Client: The target is the UPF0147 protein EF806_02545 from Euryarchaeota: MMSTKEETIRECVDIIEKIIADASVPKNIRRVVGEVRSNILDESKDIPMRATMAISLLEEISSDSNMPLPTRTKIWEVISLLETISVD

The starting binder is a nanobody, numbered sequentially along its chain: EVQLVESGGGLVQAGGSLRLSCAASGFISSKYSSYWYRQAPGKEREWVAAILVRGTTKYADSVKGRFTISRDNSKNTVYLQMNSLKPEDTAVYYCNVLAILSSGRSEHYWGQGTQVTVSS

In silico complex, binder last:
């Protein structure tokens, strides 16, 4: 049985993979999202730490005016999900 | 089952103010983020403002300093205070709530929109 935090991580990864696969996403955004994916999957750190670091990375691009709307809504979704598991 | 109802739109002269409200029904959770988007005729929907799960606010450059997003969790309501309105702010404004479910999944809810018209 997966915990709620583990289910949240799975959801974040699923969304992130859709962003990475989308050819319309600018390269700078794709690079940051790739770093986020690596951070979220880094089992050497506990889940709240992974979430906190991932949020910090995503906030760097959160106001980027060149972000396509579909990508922006996915970024907001990932941030919101991570916020629920970054606190314990 | 969450329903979002926007209100507070209308016709206002340039330089004026409006306050939009987005009330959620059937939803009682402190774990949500909320967003305002707008769509002018013939244009794509664009992001305007965000209030995140923990309360951090973010704004599009075109509205910074003029618009303020806020929420009242006791009323399940999100607000957009719009000051110093310009004709280019004319659009249908949409509320979007992203709820984090107990399962750890997320769900978006959209309102039907409220018209804001700023006359010169």
């Amino acid at each position: 049985m997966m915990s709620t935090k583990e289910e949240t991580i799975r959801e974040c990864v699923d969304i992130i993979e859709k962003i990475i696969a989308d050819a319309s996403v600018p390269k700078n955004i794709r690079r940051v999202v790739g770093e986020v994916r690596s951070n979220i999957l880094d089992e050497s750190k506990d889940i709240p730490m992974r979430a906190t670091m991932a949020i910090s990375l995503l906030e760097e691009i959160s106001s980027d005016s060149n972000m396509p709307l579909p990508t922006r809504t996915k970024i907001w979704e990932v941030i919101s999900l991570l916020e629920t598991i970054s606190v314990d | 089952e969450v329903q979002l109802v926007e209100s507070g739109g209308g016709l206002v002269q340039a330089g004026g103010s409006l306050r939009l409200s987005c009330a959620a029904s059937g939803f009682i959770s402190s774990k949500y983020s909320s967003y305002w988007y707008r769509q002018a005729p013939g244009k794509e929907r664009e992001w305007v403002a965000a209030i995140l799960v923990r309360g951090t606010t973010k704004y599009a450059d075109s509205v910074k300093g003029r618009f303020t997003i806020s929420r009242d969790n006791s009323k399940n309501t999100v607000y957009l205070q719009m000051n110093s309105l310009k004709p280019e702010d004319t659009a249908v404004y949409y509320c979007n709530v992203l709820a984090i479910l107990s399962s750890g999944r997320s769900e978006h809810y959209w309102g039907q929109g409220t018209q804001v018209t700023v006359s010169s």

Where do they meet?

Consultant: On a mostly helical face of the target. Target W76 lies against binder Y35, W47, A50, L52 and K58, while target S80 hydrogen-bonds to binder S33 and Y35. CDR2 reaches target E83 and S86, CDR3 covers target E77, L81 and T84, and framework Y37 and R45 rest on target L69. All structures and outcomes here come from computation, not experiment. Each step is compared with the reference, the best design so far.

Client: What does S to N at position 33, in the binder's CDR1, do?

Consultant: It ranks far worse. Binder S33 hydrogen-bonds to target S80, and with asparagine no reliable complex is predicted. The larger amide probably fits poorly where a small hydroxyl sits.

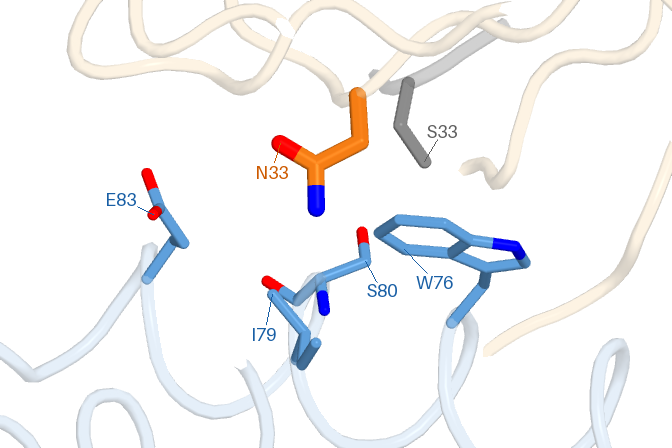
S to N at position 33 near target W76, I79, S80 and E83, with the old side chain gray, the new one orange and target residues blue. Each close-up shows one of several predicted models, with close polar atoms joined by dashes; the discussion ignores those that don't recur across predictions.

Client: And Y to I at position 35, V to L at 53, S to A at 102 and R to Y at 105?

Consultant: That set ranks much lower, with no dependable pose. Binder Y35 and V53 both contact target S80, whereas S102 and R105 only graze the target. I suspect the first two, but no substitution is isolated.

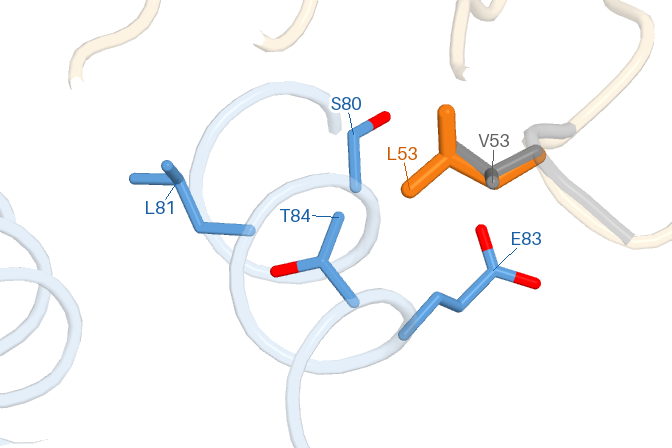
V to L at position 53, overlaid on the earlier pose, near target S80, L81, E83 and T84.

Client: What about S to G at position 33, Y to Q at 35, I to W at 100 and S to T at 103?

Consultant: They are predicted to be very harmful, and the binder's placement becomes uncertain. Both side chains that hydrogen-bond to target S80 are replaced, and tryptophan may crowd the spot where binder I100 meets target S80, L81 and T84.

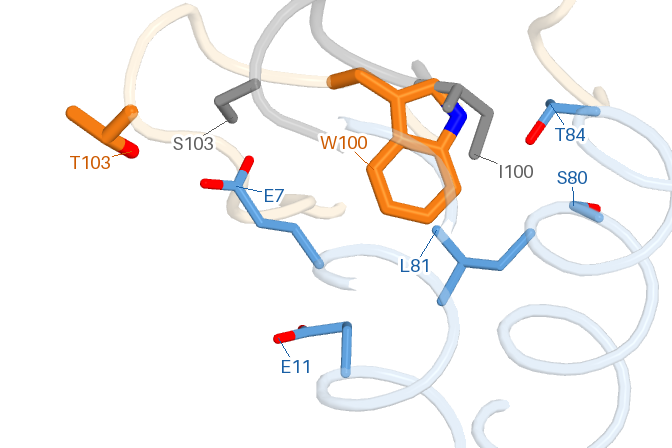
I to W at position 100 and S to T at 103, overlaid on the earlier pose, near target E7, E11, S80, L81 and T84.

Client: How does S to L at position 106, in CDR3, fare?

Consultant: It ranks better and becomes the reference. Leucine gives up serine's hydrogen bond to target E77 but still packs against E77 and L81, probably covering their nonpolar carbons more fully. Binder W47 and K58 gain contact with target S63 and E59, respectively, while binder Y35 loses its bond to target S80 and I100 leaves target L81.

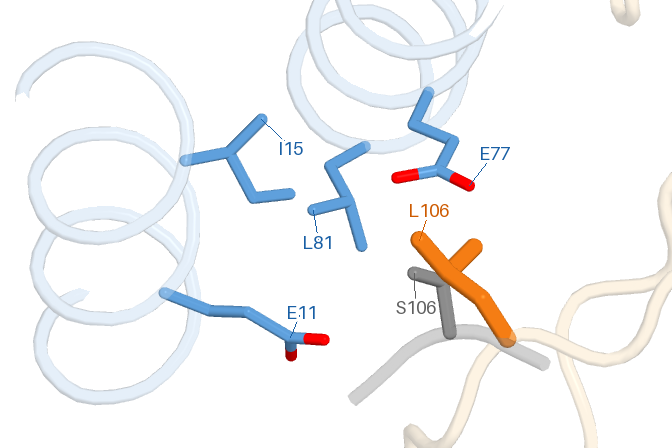
S to L at position 106 near target E11, I15, E77 and L81.

Client: Take L to I at position 52, R to L at 54, T to L at 56 and L to I at 98.

Consultant: These rank far lower and yield no trustworthy pose. In the reference, binder L52 lies on target W76, L98 on target E77, and R54 hydrogen-bonds to target S86, which a leucine side chain cannot do. The cause remains unresolved.

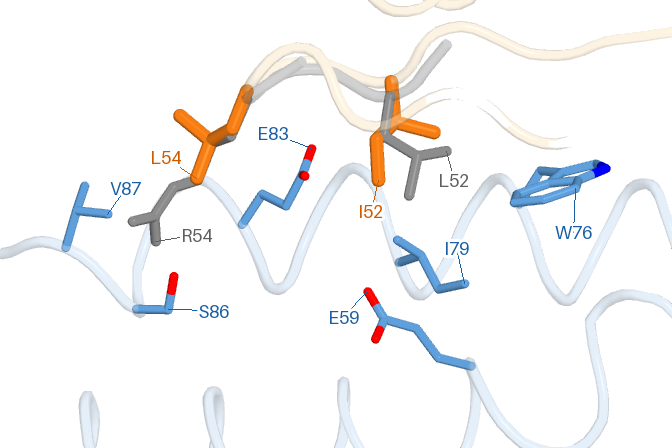
R to L at position 54 and L to I at 52 near target E59, W76, I79, E83, S86 and V87.

Client: And Y to S at position 35, R to Y at 54, G to V at 104 and L to R at 106?

Consultant: The combination is predicted to weaken binding. Binder R106 forms salt bridges with target E11 and E77, and V104 touches E11. However, binder S35 hardly reaches target W76, and Y54 lacks the hydrogen bonds to target E83 and S86. Those losses may outweigh the new charge pairs.

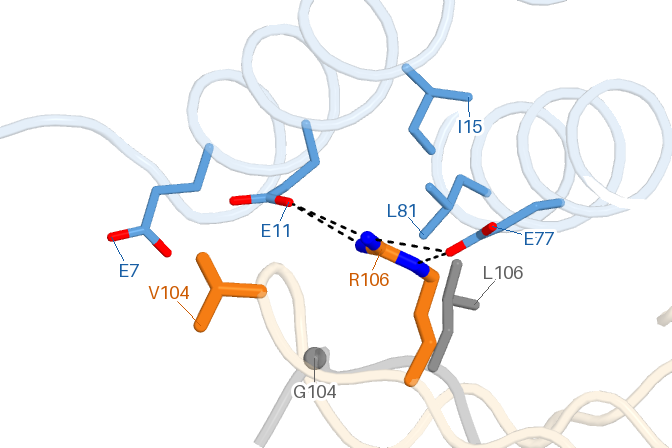
L to R at position 106 and G to V at 104 near target E7, E11, I15, E77 and L81.

Client: What comes of R to G at position 54, T to S at 56, I to V at 100 and H to R at 108?

Consultant: The design ranks much worse, and the binder shifts. Its R108 trades histidine's hydrogen bond to target E77 for a salt bridge, G54 retains only a backbone bond to target E83, and V100 contacts target L81 and T84 instead of S80. No single cause stands out.

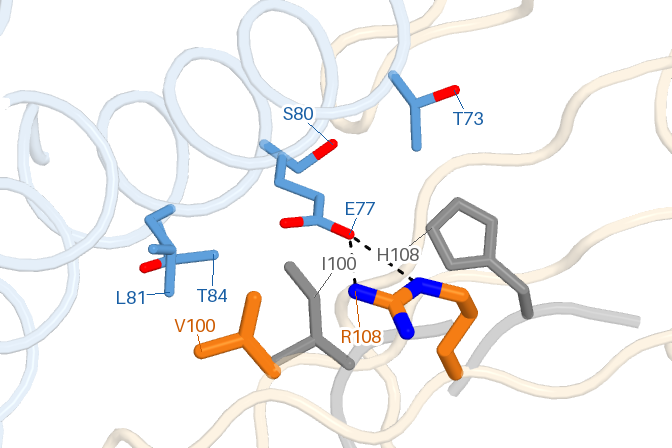
I to V at position 100 and H to R at 108 near target T73, E77, S80, L81 and T84.

Client: How about V to I at position 53, R to G at 54, I to V at 100 and L to G at 106?

Consultant: This ranks lower. Binder I53 preserves valine's contacts, but G54 loses target S86 and G106 scarcely meets target E77 and L81. Removing two side chains plausibly costs more than is gained elsewhere, including a salt bridge from binder R105 to target E11.

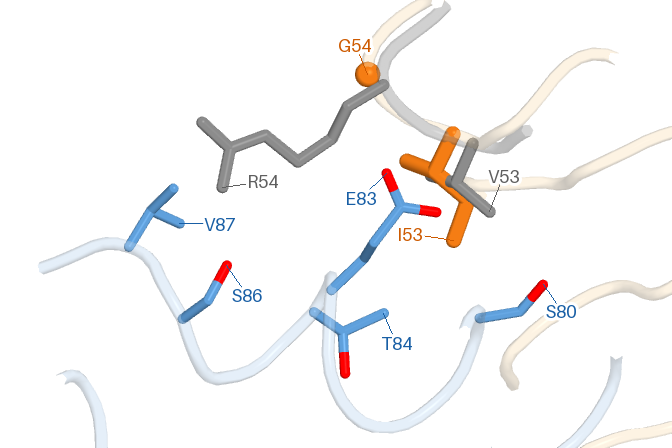
V to I at position 53 and R to G at 54 near target S80, E83, T84, S86 and V87.

Client: What does Y to W at position 59, in CDR2, do?

Consultant: It is predicted to be harmless, with no gain, so the reference stays. Tyrosine only brushes target S63. The variant makes a backbone hydrogen bond there, which suggests the ring itself matters little.

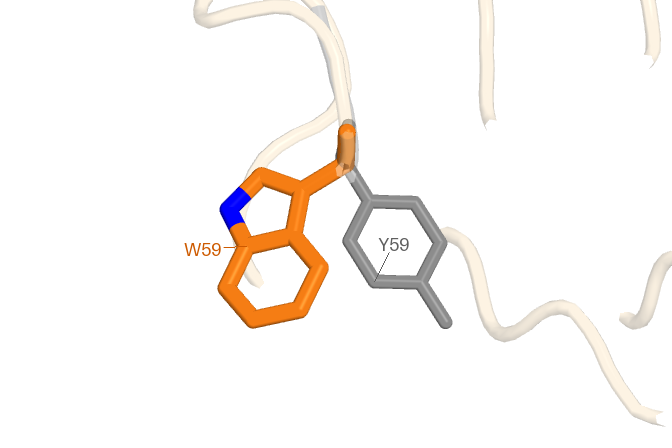
Y to W at position 59, with no target residue close enough to be drawn.

Client: And R to Q at position 54?

Consultant: The ranking is about level, and the reference stands. Glutamine keeps arginine's contacts with target E83 and S86 and adds a hydrogen bond to the E83 backbone. A neutral polar side chain seems to serve as well as a charged one.

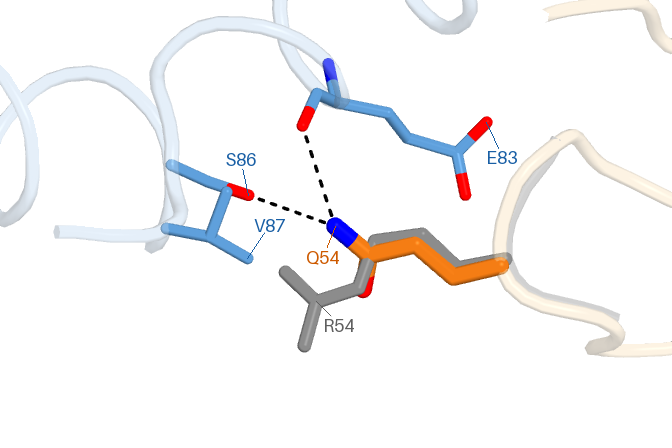
R to Q at position 54 near target E83, S86 and V87.

Client: What about Y to W at position 35?

Consultant: It ranks far worse. Binder Y35 packs against target W76, and tryptophan leaves no convincing pose. Smaller replacements also appear only in lower-ranking designs, so this spot may need tyrosine's particular shape.

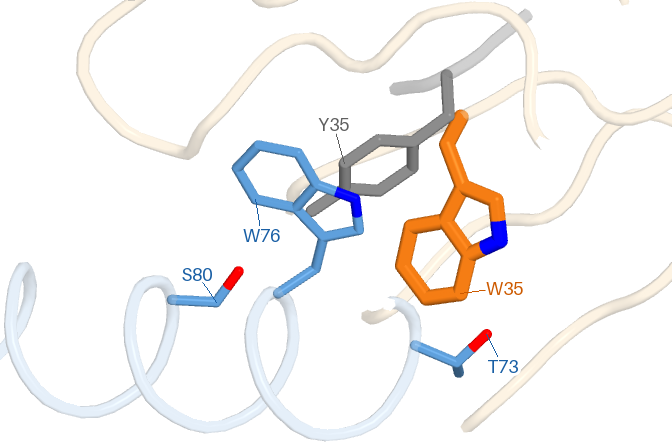
Y to W at position 35 near target T73, W76 and S80.

Client: Take S to N at position 33, R to Y at 54, I to V at 100 and L to Y at 106.

Consultant: Together they are predicted to be very harmful, with no settled binding mode. Asparagine in place of binder S33, the partner of target S80, does that alone, so we learn little about the other three.

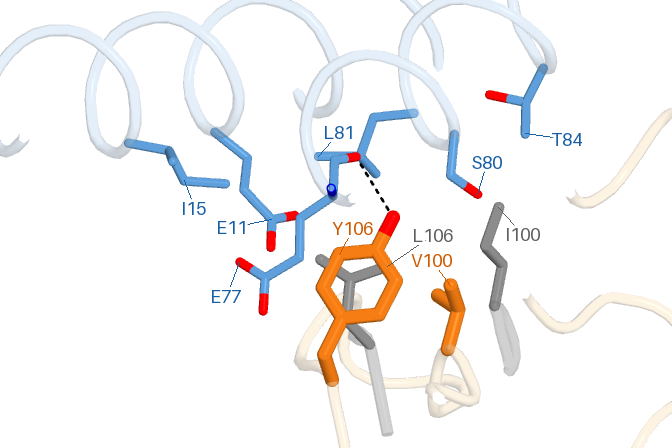
L to Y at position 106 and I to V at 100 near target E11, I15, E77, S80, L81 and T84.

Client: How does L to I at position 98, in CDR3, fare alone?

Consultant: It ranks about the same and is not kept. Isoleucine holds leucine's contact with target E77 and adds W76. It is therefore unlikely to explain, by itself, the poor result of the earlier set containing it.

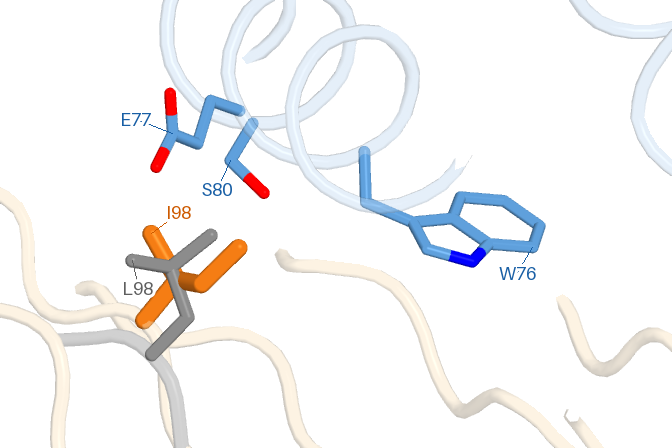
L to I at position 98 near target W76, E77 and S80.

Client: And V to A at position 53?

Consultant: The predicted effect is neutral, leaving the reference in place. Alanine loses valine's packing on target S80 and most contact with E83. Binder R54 gains salt bridges to target E59 and E83, which may compensate.

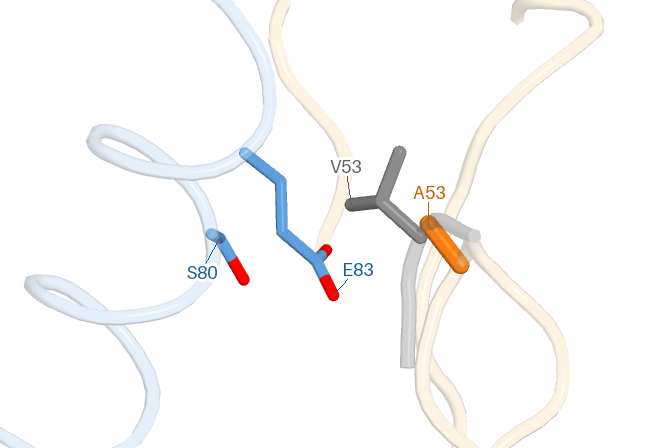
V to A at position 53 near target S80 and E83.

Client: What about S to A at position 33, R to G at 54, L to R at 98 and L to G at 106?

Consultant: That ranks much lower, without a credible pose. It strips side chains that reach target S80, S86 and L81 and puts a long, charged one at binder position 98. Any of these could contribute.

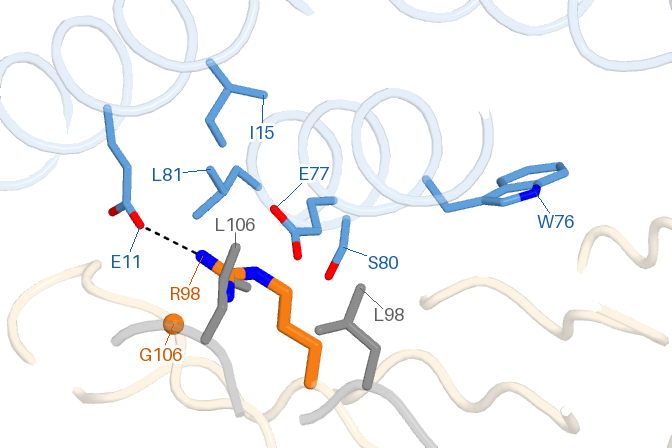
L to R at position 98 and L to G at 106 near target E11, I15, W76, E77, S80 and L81.

Client: What does K to H at position 58, in CDR2, do?

Consultant: It ranks neither higher nor lower to any real degree, so the reference holds. Histidine packs on target E59 and W76 as lysine does, and its added hydrogen bond to E59 brings no evident benefit.

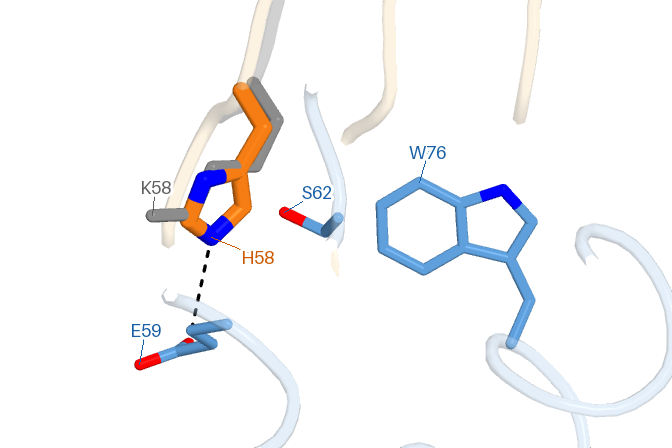
K to H at position 58 near target E59, S62 and W76.

Client: And S to K at position 103, in CDR3?

Consultant: It is predicted to strengthen binding and joins L106 in the new reference. Serine has no stable target contact, while lysine reaches target E7 and packs against it. Its positive charge may suit that acidic edge, although no salt bridge is modelled. Binder Y35 also regains its bond to target S80.

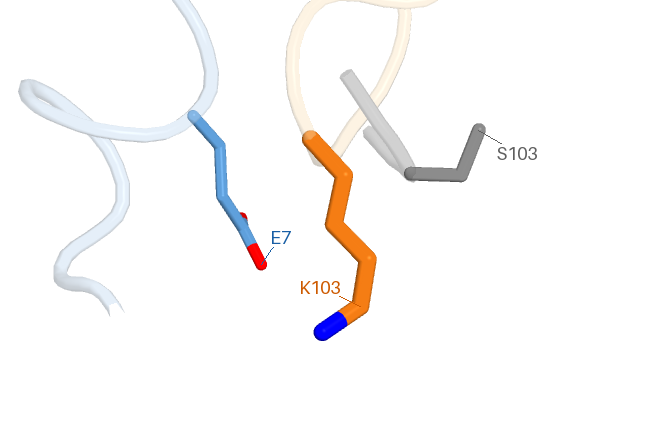
S to K at position 103 near target E7, with the old binder overlaid on the new pose.

Client: How about L to Y at position 98?

Consultant: Tyrosine ranks far worse. It keeps leucine's contact with target E77 and adds W76, while binder R45 leaves target L69. The contacts alone hardly explain the drop. Since isoleucine is tolerated, the ring may be too bulky.

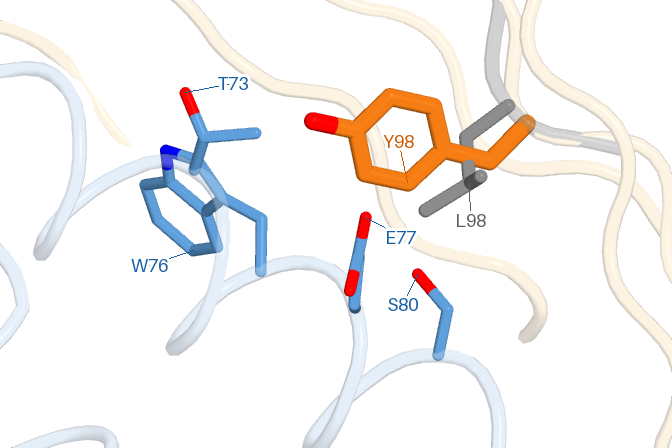
L to Y at position 98 near target T73, W76, E77 and S80.

Client: And V to I at position 53, R to Q at 54, K to H at 58 and R to K at 105?

Consultant: The set ranks higher and becomes the reference. Binder I53 keeps valine's contacts, Q54 adds hydrogen bonds to target S86 and the E83 backbone, and H58 adds one to target E59. Binder I100 regains target L81, while neither residue at 105 makes lasting contact. Q54 and H58 are each neutral alone on an earlier reference, so no one substitution earns the credit.

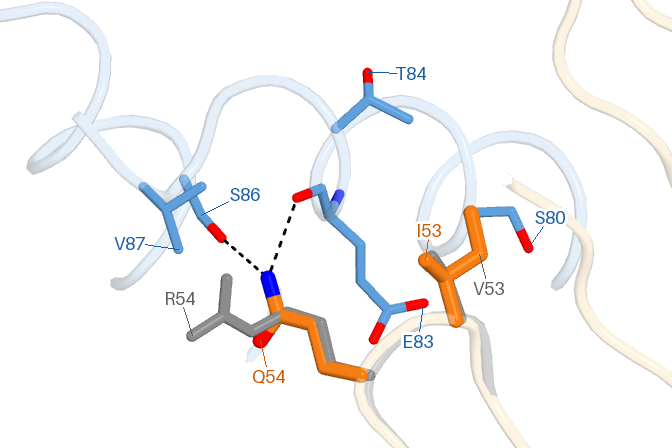
R to Q at position 54 and V to I at 53 near target S80, E83, T84, S86 and V87.

Client: Which design is best overall?

Consultant: That one, carrying I53, Q54, H58, K103, K105 and L106. It ranks far better than the start, with a confidently predicted interface.

Its sequence is: EVQLVESGGGLVQAGGSLRLSCAASGFISSKYSSYWYRQAPGKEREWVAAILIQGTTHYADSVKGRFTISRDNSKNTVYLQMNSLKPEDTAVYYCNVLAILSKGKLEHYWGQGTQVTVSS

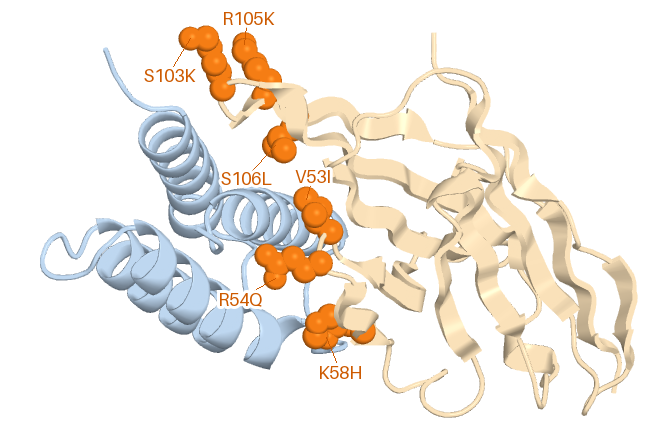
The final complex, with the target pale blue, the binder pale orange and side chains that differ from the start as orange spheres.

Client: So what does this target want from a binder?

Consultant: The predictions favor a close fit around target W76 and S80, with small, polar S33 and aromatic Y35 on the binder, supported by W47, A50 and L52. They favor medium-sized aliphatic side chains along target E77, L81 and T84: leucine or isoleucine at binder position 98, isoleucine at 100 and leucine at 106.

Toward the edges, they favor a hydrogen-bonding side chain at binder position 54 for target E83 and S86, and lysine at 103 beside target E7. Binder positions 53, 58 and 59 allow some variation.

They disfavor extra bulk at the binder's center, particularly asparagine at 33, tryptophan at 35 and tyrosine at 98. Designs that gain salt bridges while shedding established packing and hydrogen bonds also rank lower.